The target was dihydrofolate reductase from Paraphotobacterium marinum.

Target sequence: MKLSMIAAMSSNNVIGLENKMPWHLPEDFKWFRKHTLGKPVLMGKNTFLSIGKPLPNRQNLVLTNSKDFFHIGVEAFNSFDNAIDAYKNASEIMIIGGAKVYEEHIDKVDTLYLTKVNAYLDGDAFFPEVDKDKWRTEFTKTFKANDSNQYDLDFLF

Starting minibinder sequence: MKKYKVEDVKSYKAEEKSEIGGKTTFTLTATFNDGSKESKEYTVPTEELEAEMPRLMRIFRAELENQ

Predicted starting complex, target first:
């Protein structure tokens, strides 16, 4: 079983502001969907609330200590290790945020799927620093901004 | 049947069974740390589902502790 993270971040590592992404980039959503579709996706409760509904065609796993939380289409866990163990037979589990989940668990993952949004943006949530001595880039794709995508993007894994 | 405490729950899963006539029927399943499961089915008006979620979870948890 492979454990992976997928995230989009600005040039200054911003992944969010006030519980939302500070951009709308359809090409990044296409990349996200491509790499998560058909796989378990694991996220913190605030990330789920920001998305607002379960992502279709994926098992939606939510980390929360709230005893009153449930949502149709979601499996809620109070422990990261329990979520991973419950889906240990999946070929890959995709961690999709938020900042606390990324920071606490980045050292446990095999693969990072990153989108670099080529802009400096204000934010209050950040992706953890990626140690270049521990990580090797095996794929890079550039995407030029257009009418629908405000910023240049670099896709990496 | 074995009596469980809510702190022994590994996960809660909510799955839709049907949506018919403006009502949603769904299953709540608790999976316990020992791998055993308990499930209950609920039917509510679809438009009321979000508002009822905290109440339904409390009912479900109480039923787990009383079984």
């Amino acid at each position: 079983m492979k454990l992976s993270m997928i995230a989009a971040m600005s040039s200054n590592n911003v992944i969010g502001l006030e519980n939302k992404m500070p951009w709308h980039l359809p090409e990044d959503f296409k990349w996200f969907r491509k790499h998560t579709l058909g796989k378990p996706v694991l996220m913190g409760k605030n990330t789920f609330l920001s998305i607002g509904k379960p992502l279709p065609n994926r098992q939606n796993l939510v980390l929360t200590n709230s005893k009153d939380f449930f949502h149709i289409g979601v499996e809620a866990f109070n422990s990261f290790d329990n979520a991973i163990d419950a889906y240990k037979n999946a070929s890959e589990i995709m961690i999709i945020g938020g900042a606390k989940v990324y920071e606490e668990h980045i050292d446990k993952v095999d693969t990072l799927y990153l989108t670099k949004v080529n802009a400096y943006l204000d934010g209050d949530a950040f992706f953890p620093e990626v140690d270049k001595d521990k990580w090797r880039t095996e794929f890079t794709k550039t995407f030029k901004a257009n009418d629908s995508n405000q910023y240049d993007l670099d896709f990496l894994f | 049947m074995k009596k469980y405490k809510v702190e022994d729950v590994k996960s809660y899963k909510a799955e839709e069974k049907s949506e018919i006539g403006g009502k949603t029927t769904f299953t709540l399943t608790a999976t316990f740390n020992d791998g055993s499961k308990e499930s209950k089915e609920y039917t509510v008006p679809t438009e009321e589902l979000e508002a009822e979620m905290p109440r339904l979870m409390r009912i479900f948890r109480a039923e787990l502790e009383n079984q």

All structures and binding outcomes here were predicted by computation, and none was measured.

The first mutant changed binder proline 54 to alanine, at a helix position that only grazed target Asp68. It scored above the starting design and became the reference, the basis for further substitutions and comparisons. Ala54 packed against Asp68, and replacing proline with a small, helix-friendly residue probably helped the helix settle there.

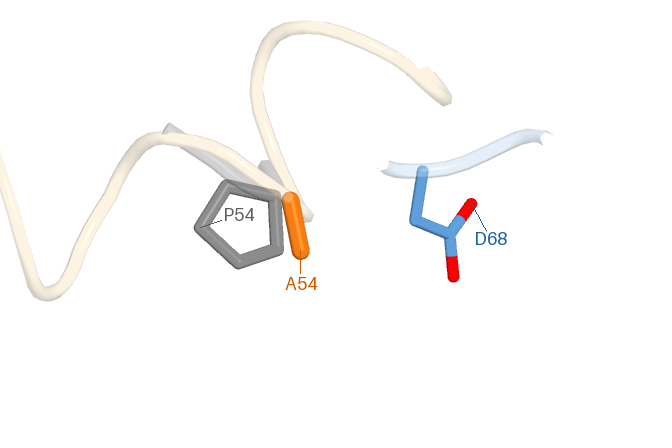
Proline 54 to alanine beside target Asp68, with the old side chain gray, the new one orange and the target blue. These views use one predicted model apiece and draw its polar contacts as dashes; the discussion ignores those that don't recur across predictions.

Arginine 58 to glutamine replaced a helix residue that formed a salt bridge with target Asp68. Predicted binding was essentially unchanged, and the reference stayed. Gln58 only brushed Asp68, suggesting that the salt bridge had contributed little.

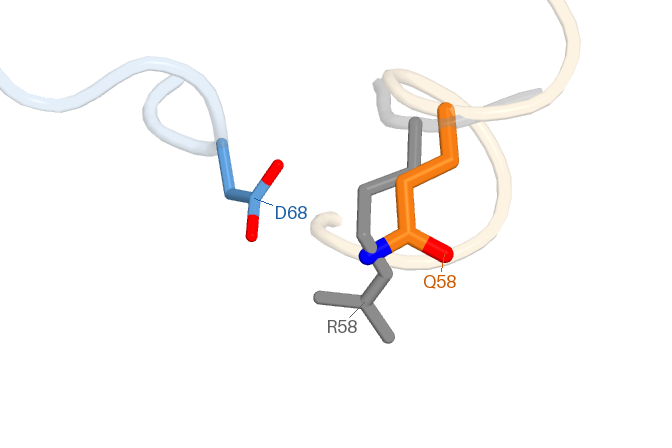
Arginine 58 to glutamine, with target Asp68.

The next mutant combined serine 11 to threonine with methionine 57 to glutamate. Ser11, on the binder's first strand, had hydrogen-bonded to target Glu75 and touched Phe77, while Met57 in the helix lay against target Asp68 and Phe70. The mutant scored far below the reference. No reliable bound arrangement emerged. A negative charge between an aspartate and an aromatic ring was a plausible cause, although neither substitution was tested alone.

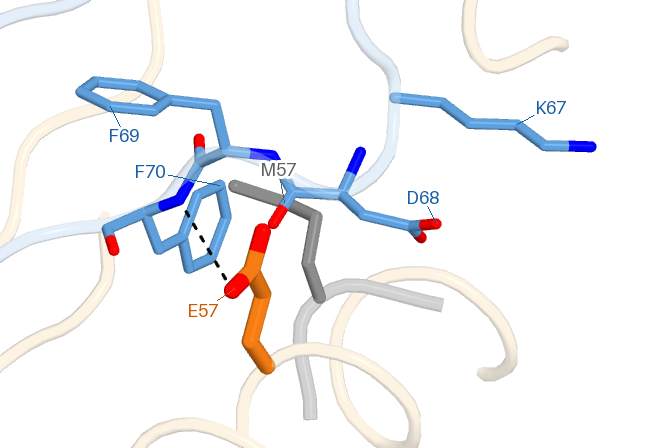
Methionine 57 to glutamate, with target Lys67, Asp68, Phe69 and Phe70.

Leucine 49 to methionine was paired with methionine 57 to glutamine. In the helix, Leu49 had touched target Ile72, and Met57 target Asp68 and Phe70. Predicted binding was greatly reduced. Gln57 still met Phe70 and hydrogen-bonded to the backbone of target Lys67, but Met49 had no stable contact. Binder Met53 gained Ile72, while binder Ala54 and Leu56 lost their packing. Together, the substitutions seemed to disturb the helix's nonpolar face.

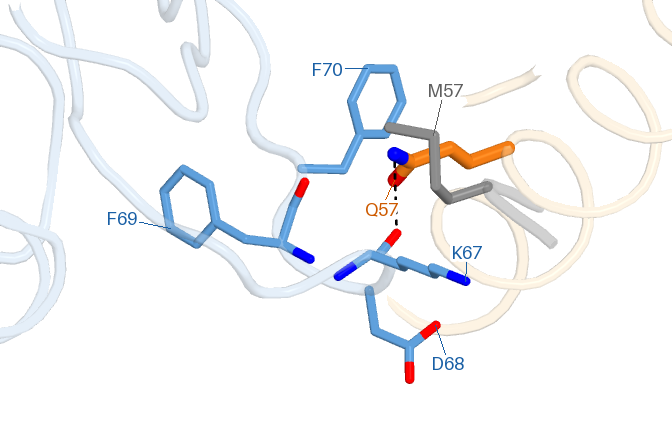
Methionine 57 to glutamine, near target Lys67, Asp68, Phe69 and Phe70.

Tyrosine 12 to tryptophan altered a first-strand residue whose backbone hydrogen-bonded to that of target Ala76. This mutant was far inferior to the reference by the score. The backbone bond survived, but binder Phe26 and Leu56 lost target Phe70, and binder Ala54 lost target Asp68. The larger ring may have disrupted the binder's own packing and shifted these residues.

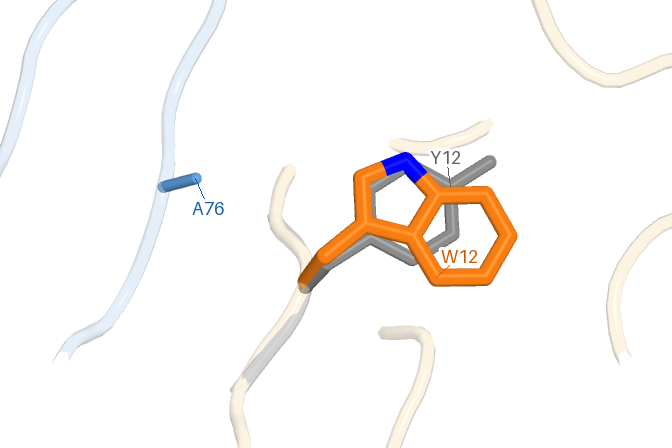
Tyrosine 12 to tryptophan, with target Ala76.

Glutamate 38 to leucine came with methionine 53 to glutamine. Glu38, on the third strand, had no lasting target contact, and Met53 in the helix rested on target Phe70. The mutant was predicted to bind better and became the reference. Gln53 kept that packing and added a hydrogen bond to the Phe70 backbone, while Leu38 stayed off the interface. The new bond was a likely contributor, though an effect of Leu38 on the fold could not be excluded.

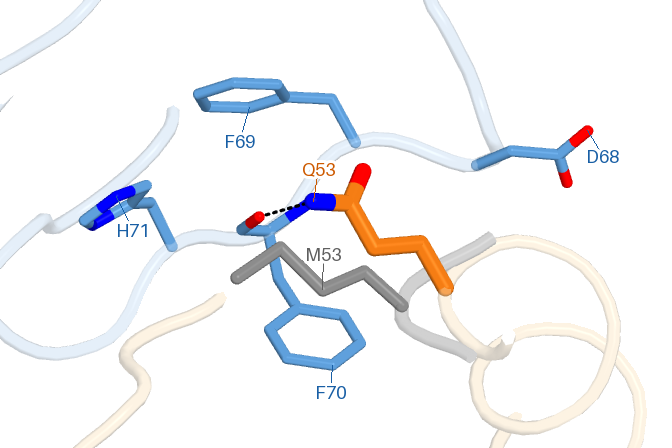
Methionine 53 to glutamine, with target Asp68, Phe69, Phe70 and His71.

Alanine 14 to glycine removed a first-strand methyl group that lay against target Phe70 and Ile72. Predicted binding was reduced. Gly14 preserved the backbone hydrogen bonds to target Gly73 and Val74 but lost the packing, and the salt bridge from binder Lys10 to target Asp85 also disappeared. Glycine probably left a small cavity and loosened the strand.

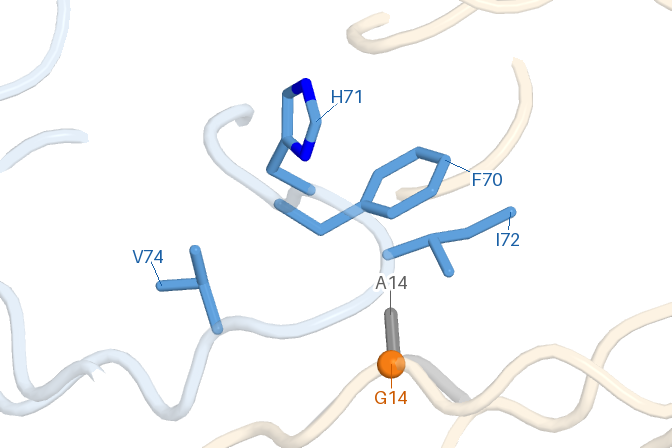
Alanine 14 to glycine, among target Phe70, His71, Ile72 and Val74.

Arginine 58 to lysine exchanged a helix residue that had no persistent target contact in the current reference. The two designs scored about level, so arginine stayed. Lys58 made only glancing contact with target Asp68, again suggesting that this position mattered little.

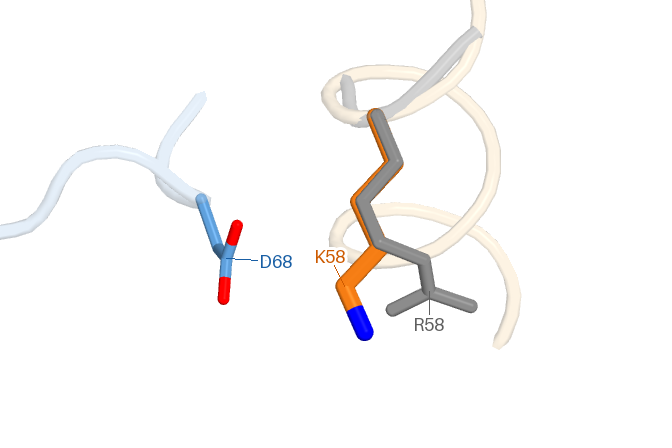
Arginine 58 to lysine, beside target Asp68.

Another mutant joined leucine 28 to phenylalanine with alanine 54 to arginine. Leu28, on the second strand, had contacted target Phe70, and Ala54 target Asp68. It was predicted to bind much worse than the reference. Both new residues kept those partners, but binder Leu49 and Leu56 came away from Phe70, and binder Gln53 lost its hydrogen bond. Extra bulk at either site may have pushed the helix off the target loop.

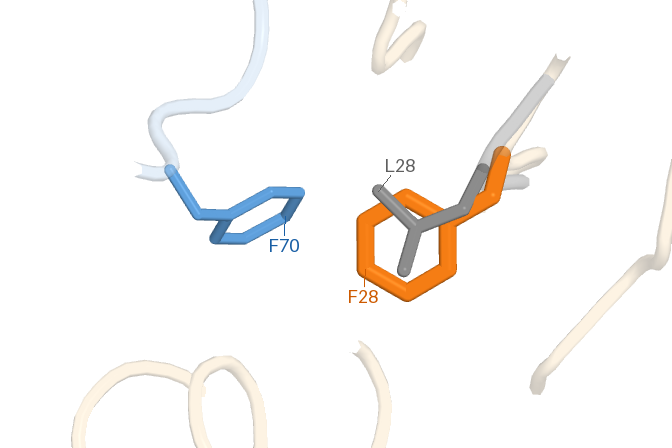
Leucine 28 to phenylalanine, with target Phe70.

Leucine 49 to alanine shortened a helix side chain that now touched both target Phe70 and Ile72. The mutant scored below the reference. Ala49 held neither contact, apparently being too short to reach these hydrophobic residues.

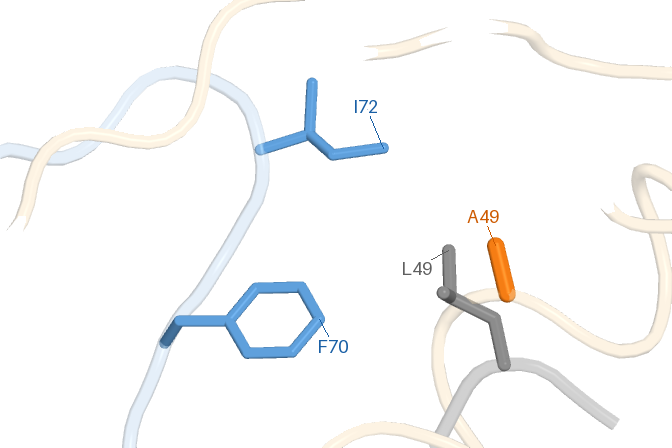
Leucine 49 to alanine, with target Phe70 and Ile72.

Alanine 54 to leucine enlarged the helix residue resting on target Asp68. By the score, the result was inferior to the reference. Leu54 still touched Asp68, while binder Lys10 lost its salt bridge to target Asp85. The local contacts offered no clear explanation, though a large nonpolar group may have suited the charged aspartate poorly.

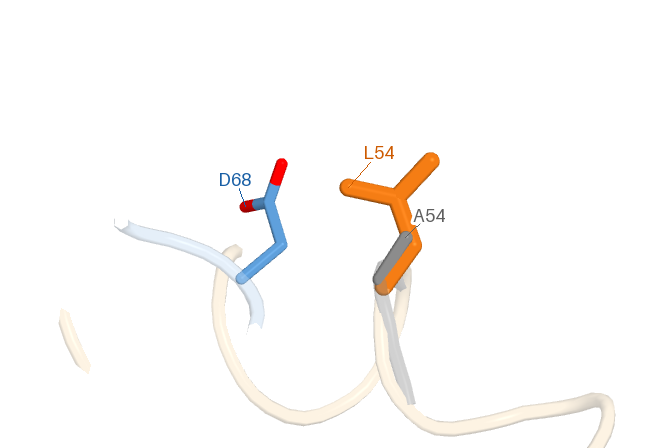
Alanine 54 to leucine, next to target Asp68.

Leucine 56 to asparagine and methionine 57 to arginine changed neighboring helix residues. Both had packed against target Phe70, and Met57 also against Asp68. Predicted binding was sharply reduced. The binder could not be placed on the target with confidence, plausibly because polar side chains had replaced part of the hydrophobic pocket for Phe70.

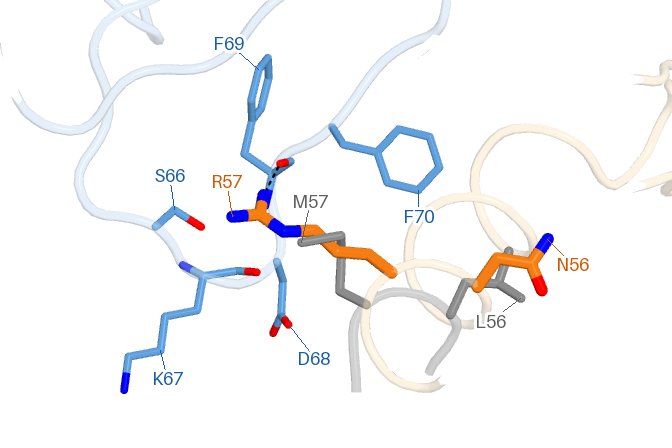
Leucine 56 to asparagine and methionine 57 to arginine, with target Ser66 through Phe70.

On the first strand, serine 11 to tryptophan accompanied lysine 13 to arginine. Both old residues had touched target Glu75, with Ser11 also hydrogen-bonding to it and contacting target Phe77. The mutant was predicted to bind worse than the reference. Trp11 lay across target Glu75, Phe77 and Ala86, and Arg13 formed a salt bridge with Glu75. These gains may not have offset the loss of the serine's hydrogen bond, but the substitutions were not separated.

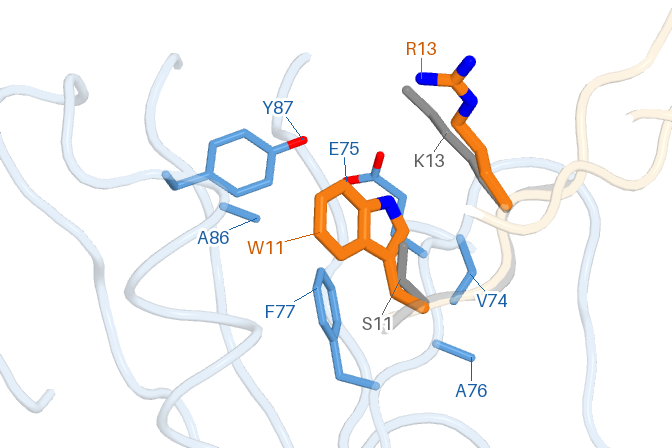
Serine 11 to tryptophan and lysine 13 to arginine, with target residues including Glu75, Phe77 and Ala86.

Lysine 10 to methionine was combined with leucine 64 to isoleucine. Lys10, on the first strand, had touched target Asn82 and formed a salt bridge with Asp85, whereas Leu64 in the helix had no regular target partner. Predicted binding was improved, and both substitutions entered the reference. Met10 kept only the Asn82 contact, and Ile64 gained none. The contacts did not explain the improvement or show which substitution caused it.

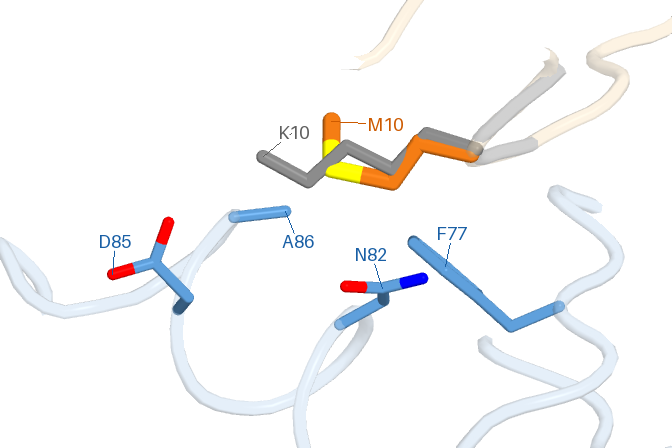
Lysine 10 to methionine, with target Phe77, Asn82, Asp85 and Ala86.

Glutamine 53 to tyrosine replaced the helix residue that lay against target Phe70 and hydrogen-bonded to its backbone. This mutant scored below the reference. Tyr53 touched target Phe70 and His71 and bonded to the Ile72 backbone instead. Binder Arg58 gained a salt bridge to target Asp68, but binder Leu49 lost Phe70, so the ring may have crowded the pocket.

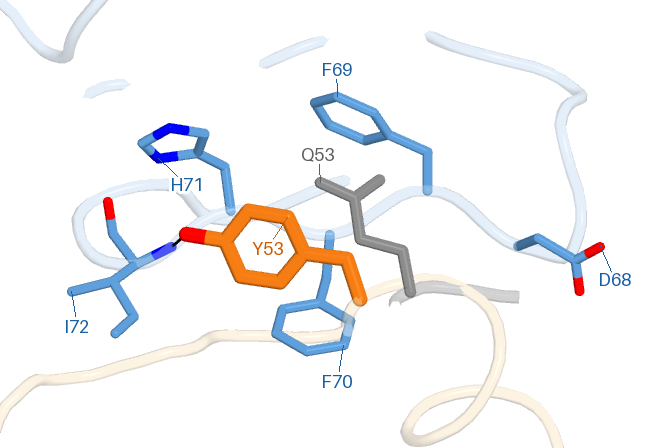
Glutamine 53 to tyrosine, with target Asp68 through Ile72.

Methionine 10 to lysine was tried with methionine 57 to isoleucine. Met10 had contacted target Asn82, and Met57 target Asp68 and Phe70. The mutant was inferior to the reference by the score. Lys10 touched target Phe77 and Asn82, Ile57 kept the methionine's partners, and binder Arg58 formed a salt bridge with Asp68. However, Phe70 lost its packing with binder Leu49 and its hydrogen bond with binder Gln53. The branched isoleucine may have shifted the helix, though Lys10 could also have contributed.

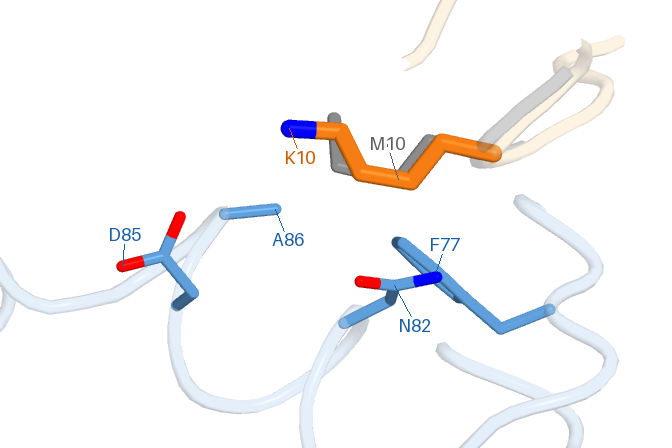
Methionine 10 to lysine, near target Phe77, Asn82, Asp85 and Ala86.

The best design overall carried lysine 10 to methionine, glutamate 38 to leucine, methionine 53 to glutamine, proline 54 to alanine and leucine 64 to isoleucine. It scored far above the starting design, and its interface was predicted with confidence.

Final sequence: MKKYKVEDVMSYKAEEKSEIGGKTTFTLTATFNDGSKLSKEYTVPTEELEAEQARLMRIFRAEIENQ

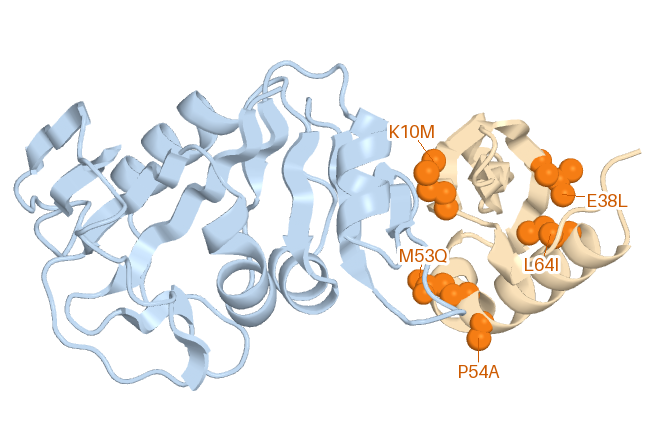
The final complex, with the target pale blue, the binder pale orange and side chains that differ from the start as orange spheres.

The predictions favored a close-fitting hydrophobic pocket around target Phe70 and Ile72, built from binder Ala14, Phe26, Leu28, Leu49, Leu56 and Met57. At its rim they favored a small alanine at position 54, against target Asp68, and a glutamine at 53 that could hydrogen-bond to the loop backbone. Binder Arg61, never varied, engaged target Lys67 and Asp68. Alongside the pocket, the backbones of binder Tyr12 and Ala14 paired with the target strand at Gly73, Val74 and Ala76. The small, polar binder Ser11 hydrogen-bonded to target Glu75, and binder Met10 rested on target Asn82.

Predicted binding suffered when binder position 14 or 49 was trimmed, or when a bulkier residue replaced Tyr12, Gln53 or Ala54. Every mutant with a polar or charged residue at 57 scored far lower, although each carried a second substitution. Salt bridges from positions 10 and 58 appeared dispensable, and the predictions favored preserving the fit around target Phe70 over adding charge pairs at the edge.